The target was the ARS-binding protein 1 N-terminal domain-containing protein from Phytophthora parasitica.

Target sequence: MPASRLAKTMSEKKEVVTWIEQHGEAPARAATFFQNERGWKISAAQVCYWWKQRDAIKKTPVSNLRLKGAGASRA

Starting antibody Fv, with each chain numbered sequentially: VH: QVQLVQSGAEVKKPGSSVKVSCKASGGSFSDYPIHWVRQAPGQGLEYLGYIGPGDGRTNYNEKFKGRVTITADKSTSTAYMELSSLRSEDTAVYYCARPRYEGDSGGEDYWGQGTMVTVSS VL: DVVMTQSPLSLPVTLGQPASISCRSSQSLLSFIFPTYFYWFQQRPGQSPRRLIYKVSNRASGVPDRFSGSGSGTDFTLKISRVEAEDVGVYYCMQSVQLPYTFGQGTKLEIK

This is the structural model for those sequences.
């Protein structure tokens, strides 16, 4: 299952960080939100770590539609 | 279970400042953002900004940037909103609010009783 | 800022009759990333606002089932199937899709 894969992409991490900023919420609440809304298997500790790293996460370019040489959409 | 109790009404002169308090009880204060909203007499609701849990980060409606300051004191479970350089158009009831979550989503559902701030000469 | 426009602004209704309030946003509230964070609030005379509907169509706890919300994109509706005396007050739509959060102007519901 894609949601049960271990690592989240940079795009998904940005999504979480953006949600926290937009709503003024605790990172642990974001973990609950994305568990419920997307079925993601993520922990409050994991989201707290992303939040701590939010400046780096926000600065990393979002791979737009596709990665170079990516078969991700075909894989 | 959660209750937000605000400080009492205030009468202020133009150019002064007001600081409204919002004390939370019956739940964890530091786990939830506190939002501030105002309502001029006979008018609608207007959003001022929030203070987030934990690190106390704030976000202000640009309309009030420079005049509004939102703070919190975790030890007393109290949030504060201060509005400076008051004008007559700042006459309003000021509300604090915080979300209540149902399932995976929330929205402001616990509201303080409101604090009337009157700005007059 | 997202402008929220309600109509009507004044809504006299006969007891037991249906009522309908519209809210239009100046930009689409659709997101493929997030649910539509659109709400209806009720403010009874002399009281603080109370959440009625969240995420467009979900009733908050304790809200009677005569209240329903619908809509998508830019057009949203609150319906009351049979108005009761306790429904008197002002109704506001609100969005929290982007900061600052913004409210409609309010619709004053009165019994005629």
């Amino acid at each position: 299952m894609p949601a049960s894969r271990l690592a989240k992409t940079m795009s998904e991490k940005k999504e979480v960080v953006t949600w926290i900023e937009q709503h003024g919420e605790a990172p642990a609440r974001a973990a609950t939100f994305f568990q419920n809304e997307r079925g993601w298997k993520i922990s409050a500790a994991q989201v707290c770590y992303w939040w701590k790293q939010r400046d780096a996460i926000k600065k990393t370019p979002v791979s737009n539609l596709r990665l170079k040489g990516a078969g991700a959409s075909r894989a | 279970q959660v209750q937000l109790v605000q400080s009492g009404a205030e009468v202020k002169k133009p150019g002064s400042s007001v600081k409204v308090s919002c004390k939370a009880s019956g739940g964890s204060f530091s786990d939830y953002p506190i939002h501030w909203v105002r309502q001029a007499p006979g008018q609608g609701l207007e959003y001022l900004g929030y203070i987030g849990p934990g690190d106390g980060r704030t976000n202000y409606n640009e309309k009030f940037k420079g005049r509004v300051t939102i703070t919190a004191d975790k030890s007393t479970s109290t949030a504060y909103m201060e509005l400076s350089s008051l004008r007559s158009e700042d006459t309003a009831v000021y509300y604090c609010a915080r979300p209540r979550y149902e399932g995976d989503s929330g929205g402001e559902d616990y509201w303080g009783q409101g604090t009337m701030v009157t700005v007059s000469s | 800022d997202v402008v929220m426009t309600q109509s009507p602004l004044s809504l006299p209704v006969t007891l037991g009759q249906p009522a309908s309030i519209s809210c239009r946003s100046s930009q689409s509230l659709l997101s493929f990333i997030f649910p539509t964070y659109f709400y209806w609030f009720q403010q009874r005379p002399g009281q603080s606002p109370r959440r009625l509907i969240y995420k467009v169509s979900n009733r908050a706890s304790g809200v009677p089932d005569r209240f329903s919300g619908s809509g998508s994109g830019t057009d949203f509706t609150l319906k009351i199937s049979r108005v009761e005396a306790e429904d008197v007050g002002v109704y506001y739509c609100m969005q929290s899709v982007q900061l600052p959060y913004t409210f409609g102007q309010g619709t004053k519901l009165e019994i005629k």

All structures and outcomes described here were predicted by computation, and none was measured in the laboratory.

## Design 1: VH Y50K/VL P35Y

Lysine replaced VH Tyr50 in CDR-H2, and tyrosine replaced VL Pro35 in CDR-L1. The starting Fv, which served as the incumbent, could not be placed reliably on the target, so neither original residue had assignable contacts. The pair came out behind in the prediction. The edited Fv also lacked a dependable pose, and the loss could not be attributed to either edit.

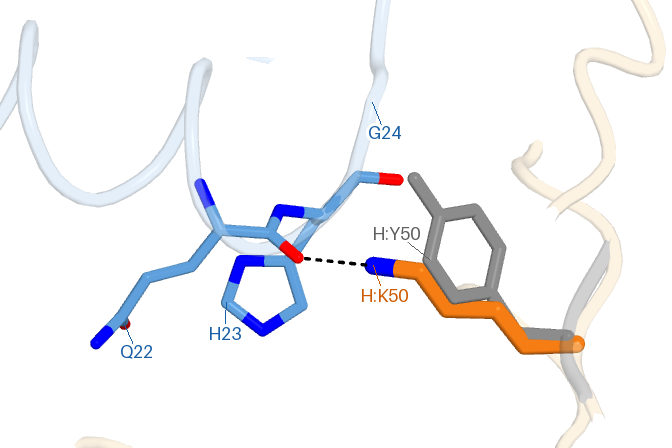
VH Y50K with target Gln22, His23 and Gly24, the old binder laid onto the new pose (in close-ups, the old side chain is gray, the new one orange and target residues blue). In every panel, a dashed line is a polar contact in that particular model; the text counts only contacts that most of the models share.

## Design 2: VH Y50S/D104E

VH Tyr50 was reduced to serine, while VH Asp104 in CDR-H3 was lengthened to glutamate; neither had known partners. This design underperformed in silico, and its placement stayed uncertain. Both designs lacking the Tyr50 ring had fallen behind, which suggested a use for it, although each carried a second edit.

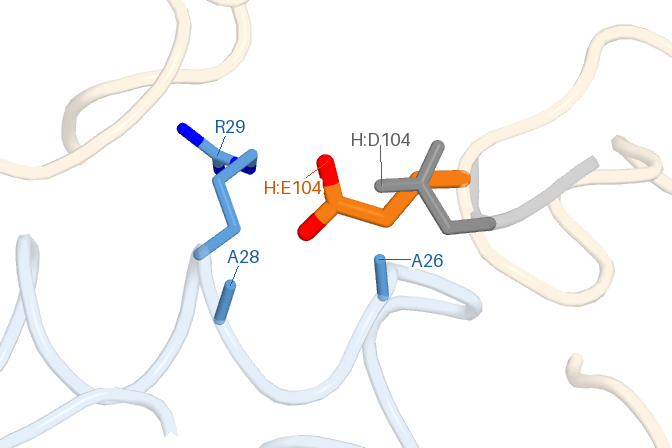
VH D104E with target Ala26, Ala28 and Arg29, the old binder superimposed on the new pose.

## Design 3: VL I33F

VL Ile33 in CDR-L1, whose contacts were undefined, became the larger, aromatic phenylalanine. The edit was predicted to be harmless but offered no advantage and was not kept. Exchanging one hydrophobic side chain for another left the binding mode unresolved.

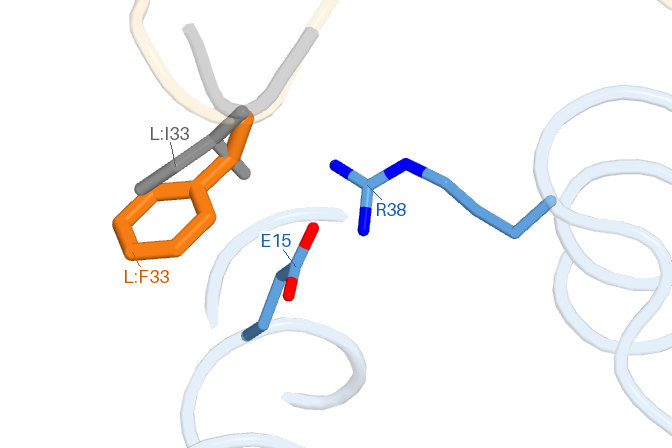
VL I33F shown with target Glu15 and Arg38.

## Design 4: VL S96E

Glutamate introduced length and negative charge at VL Ser96 in CDR-L3, a residue with no established partner. The design fell behind the incumbent in the prediction. A small, neutral side chain may have suited the site better, but no reliable complex was available to support this.

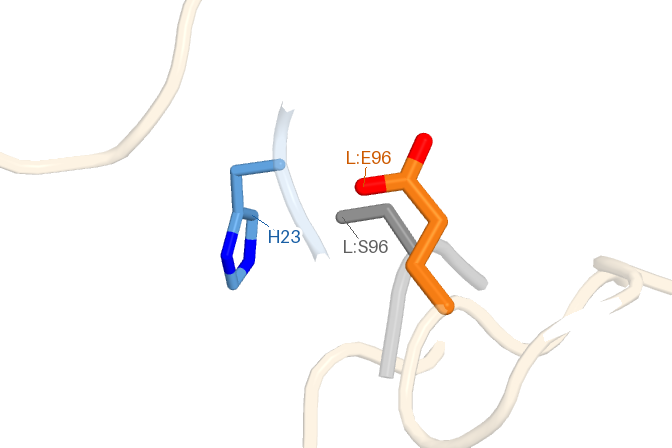
VL S96E shown with target His23.

## Design 5: VH Y101H

In CDR-H3, VH Tyr101, also without assignable contacts, was exchanged for the smaller ring of histidine. The design performed about as well as the incumbent in silico and was not carried forward. Its pose was too uncertain to show what either ring contributed.

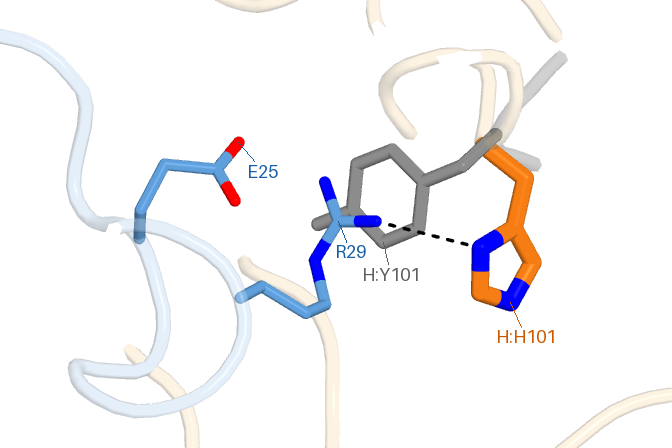
VH Y101H alongside target Glu25 and Arg29.

## Design 6: VH D55W

Tryptophan took the place of VH Asp55 in CDR-H2, whose neighbors on the target were unknown. This edit was predicted to be harmful. Either the lost charge or the added bulk could have been responsible, and no trustworthy contacts distinguished the two.

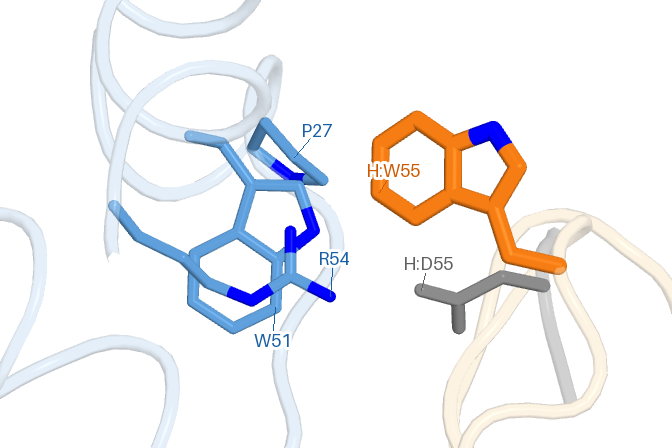
VH D55W alongside target Pro27, Trp51 and Arg54.

## Design 7: VL L99A

VL Leu99 in CDR-L3, with no defined contacts, was trimmed to alanine. The design underperformed in silico. Its placement remained doubtful, so the loss of a hydrophobic packing surface was only a plausible explanation.

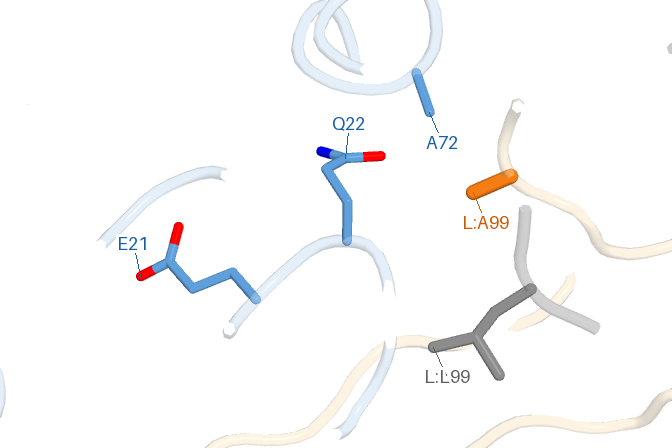
VL L99A with target Glu21, Gln22 and Ala72.

## Design 8: VH D104R

Arginine reversed the charge of VH Asp104 in CDR-H3, for which no partner had been assigned. The prediction put this design about level with the incumbent, which was retained. No settled pose emerged, but the result suggested that negative charge was not essential here.

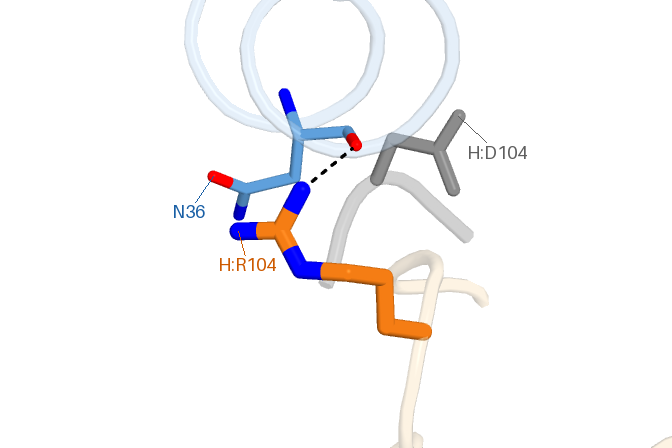
VH D104R with target Asn36, the old binder overlaid on the new pose.

## Design 9: VH R57L

VH Arg57 in CDR-H2, its contacts undetermined, was changed to the branched, nonpolar leucine. The design came out behind in the prediction. It could not be positioned reliably either, though the loss of arginine's charge or hydrogen-bond donors may have mattered.

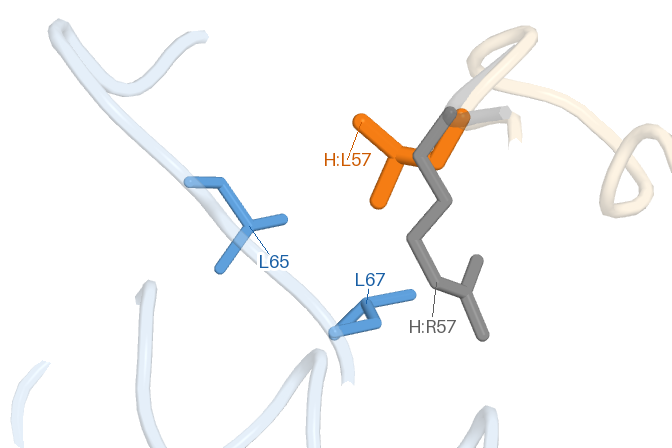
VH R57L with target Leu65 and Leu67, the old binder laid onto the new pose.

## Design 10: VH G103T

Threonine added a small, branched side chain at VH Gly103 in CDR-H3, where no contacts were known. The edit was predicted to be neutral and was not adopted. The complex stayed ill defined, and the Fv appeared not to depend on glycine's flexibility at this position.

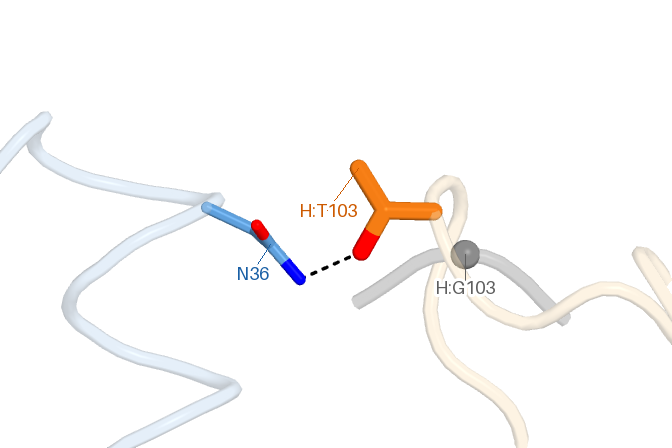
VH G103T shown with target Asn36.

## Design 11: VH Y101F/VL F34V

VH Tyr101 lost its hydroxyl, and VL Phe34 in CDR-L1 gave up its ring for the smaller valine. Neither had identifiable partners in the incumbent. Together the edits underperformed in silico. Without a credible pose or either edit on its own, the cause remained open.

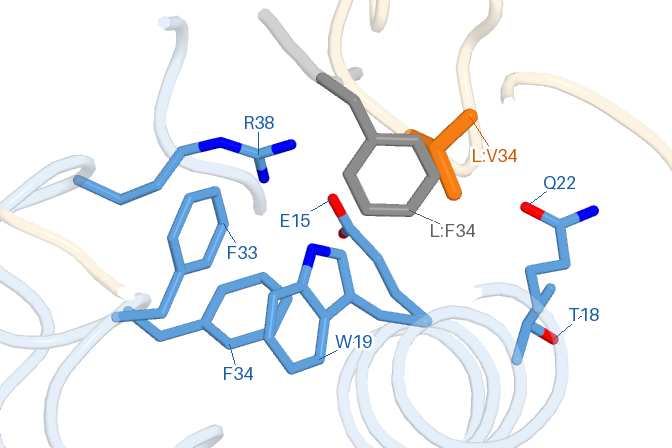
VL F34V with target residues including Glu15, Trp19, Phe33, Phe34 and Arg38.

## Design 12: VH R57M

Methionine, long and flexible but uncharged, replaced VH Arg57, which still had no assigned contacts. The edit was predicted to be harmful, and the starting Fv remained the incumbent. Although the pose was again uncertain, the losses with both leucine and methionine suggested that arginine's charged, hydrogen-bonding tip was useful.

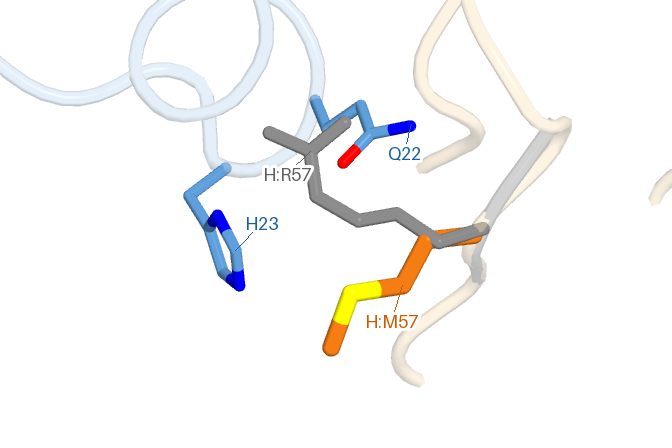
VH R57M with target Gln22 and His23, the old binder superimposed on the new pose.

## Design 13: VL P35I

Isoleucine replaced VL Pro35 in CDR-L1, another residue without defined contacts. The design came out far ahead in the prediction and became the incumbent.

The Fv now adopted a well-defined pose, with VL Ile35 resting against Phe33 and Glu37 on a target helix. Isoleucine probably supplied a nonpolar surface suited to the aromatic ring and the aliphatic stem of the glutamate, and removing proline may also have let the loop rearrange. Tyrosine at this position had not produced a gain in design 1, perhaps because of its shape or the accompanying VH Y50K.

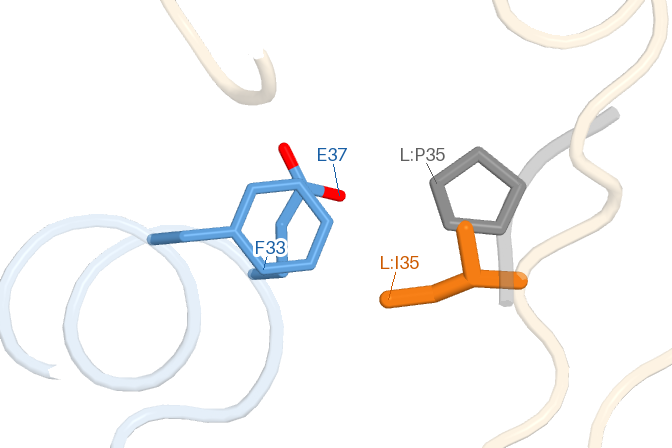
VL P35I shown with target Phe33 and Glu37.

## Design 14: VH P33N

With VL P35I in place, asparagine was substituted for VH Pro33 in CDR-H1, which had lain against target Gly24 and Glu25. The design underperformed by a wide margin in silico and was dropped.

The Fv could no longer be placed with any certainty. Proline's compact, rigid ring probably fitted this target loop and helped shape CDR-H1 in a way that a flexible, polar residue could not. Replacing a proline thus had opposite effects at two sites in the same binder.

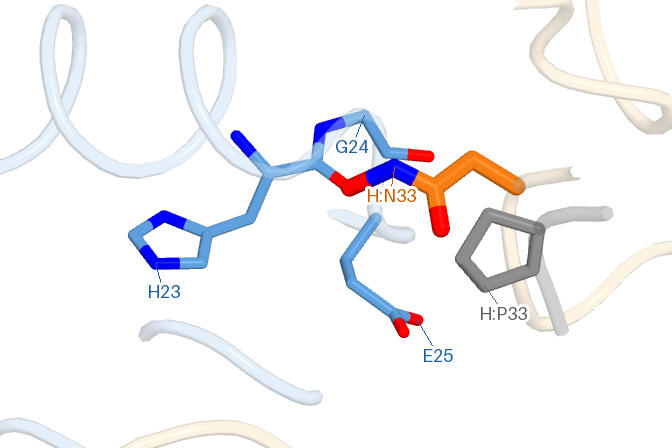
VH P33N alongside target His23, Gly24 and Glu25.

## Design 15: VL F32L

VL Phe32 in CDR-L1, which had only grazed target Ser11, Glu15 and Arg74, became leucine. The edit was predicted to be helpful and joined VL P35I in the incumbent.

VL Leu32 packed against target Lys14, and its backbone formed a hydrogen bond to target Glu15. The smaller side chain may have allowed the loop to sit closer to this helix. Elsewhere, the backbone of VH Asp104 gained a hydrogen bond to target Arg29, while VH Glu102 lost its packing against target Phe33, so the benefit was not necessarily all local.

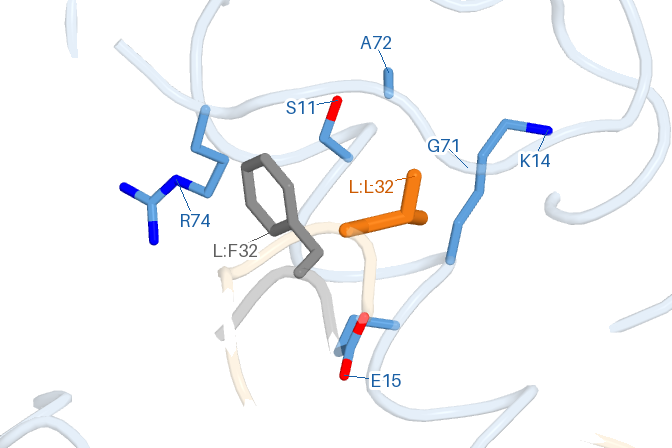
VL F32L with target residues including Ser11, Lys14, Glu15 and Arg74.

## Design 16: VH G52N/Y101R

Asparagine replaced VH Gly52 in CDR-H2, and arginine replaced VH Tyr101 in CDR-H3. The glycine had made only glancing contact with target Gly24, whereas the tyrosine had hydrogen-bonded to target Glu25 and packed against both Glu25 and Arg29. The pair outperformed the incumbent in silico, and both edits were kept.

VH Asn52 formed a hydrogen bond to the backbone of target Gly24, and VH Arg57 gained one to the backbone of target Ile20. VH Arg101 merely brushed target Arg29. VH Pro53 lost its packing against target Glu25 and Ala26, and the bond from the VH Asp104 backbone to target Arg29 disappeared. The new hydrogen bonds from CDR-H2 may have outweighed these losses, but neither edit was examined alone, so the gain belonged to the pair.

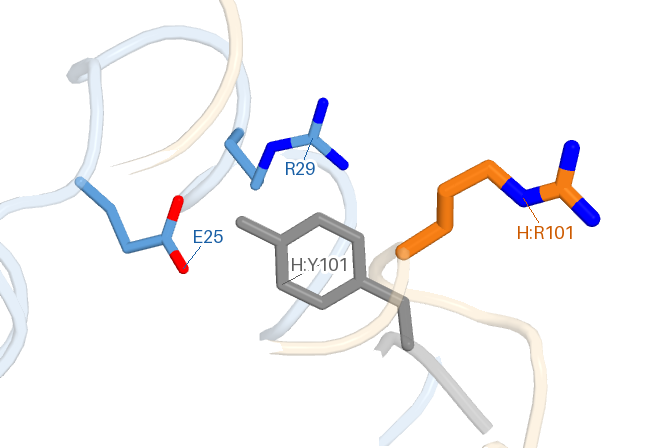
VH Y101R shown with target Glu25 and Arg29.

## The best design and what the target favored

The best design carried VH G52N/Y101R and VL F32L/P35I. It came out far ahead of the starting Fv in the prediction and had a well-defined modelled interface.

Its sequence was: VH: QVQLVQSGAEVKKPGSSVKVSCKASGGSFSDYPIHWVRQAPGQGLEYLGYINPGDGRTNYNEKFKGRVTITADKSTSTAYMELSSLRSEDTAVYYCARPRREGDSGGEDYWGQGTMVTVSS VL: DVVMTQSPLSLPVTLGQPASISCRSSQSLLSLIFITYFYWFQQRPGQSPRRLIYKVSNRASGVPDRFSGSGSGTDFTLKISRVEAEDVGVYYCMQSVQLPYTFGQGTKLEIK

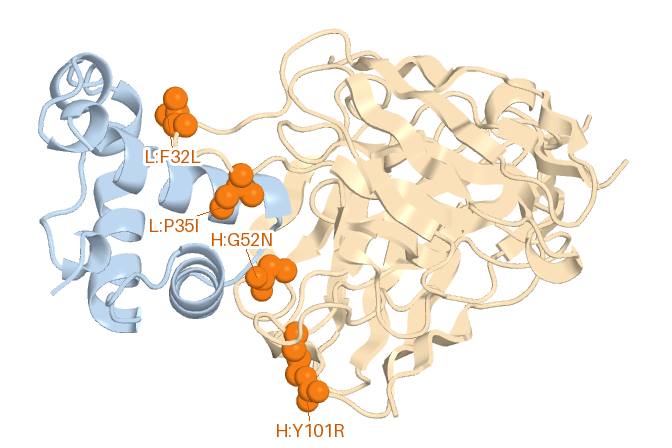
The whole final complex, with the target pale blue, the binder pale orange and side chains that differ from the start as orange spheres.

Against the target's helices, the predictions favored aliphatic side chains in CDR-L1. In the final complex, VL Leu32 met target Ser11 and Lys14, VL Ile33 lay against target Glu12, Glu15, Phe34 and Trp40, and VL Ile35 now rested on target Phe34, Glu37 and Arg38. Polar contacts accompanied this packing. VL Ser31, Tyr37 and the Leu32 backbone hydrogen-bonded to target Glu15, and the backbones of VL Ile33 and Phe34 did so to target Arg38. VL Tyr37 also packed against target Trp19, His23 and Phe33, while VL Lys55 in CDR-L2 formed a salt bridge with target Glu37.

Along target Ile20 to Glu25, where a helix gave way to a loop, the predictions favored close packing and side chains able to hydrogen-bond to the backbone. VH Tyr50 reached the main chain of target Glu21, VH Asn52 that of Gly24, and VH Arg57 that of Ile20 and Glu25, with VH Pro33 fitted against the loop. From CDR-L3, VL Ser96 hydrogen-bonded to target His23, and VL Val97, Leu99 and Tyr101 gathered around target Gln22. These contacts offered a plausible, retrospective explanation for several early losses.

The predictions argued most strongly for keeping proline at VH position 33 and using isoleucine instead of proline at VL position 35. They also preferred leucine to phenylalanine at VL position 32. They disfavored nonpolar replacements for VH Arg57, tryptophan for VH Asp55, glutamate for the small VL Ser96, and truncation of VL Leu99.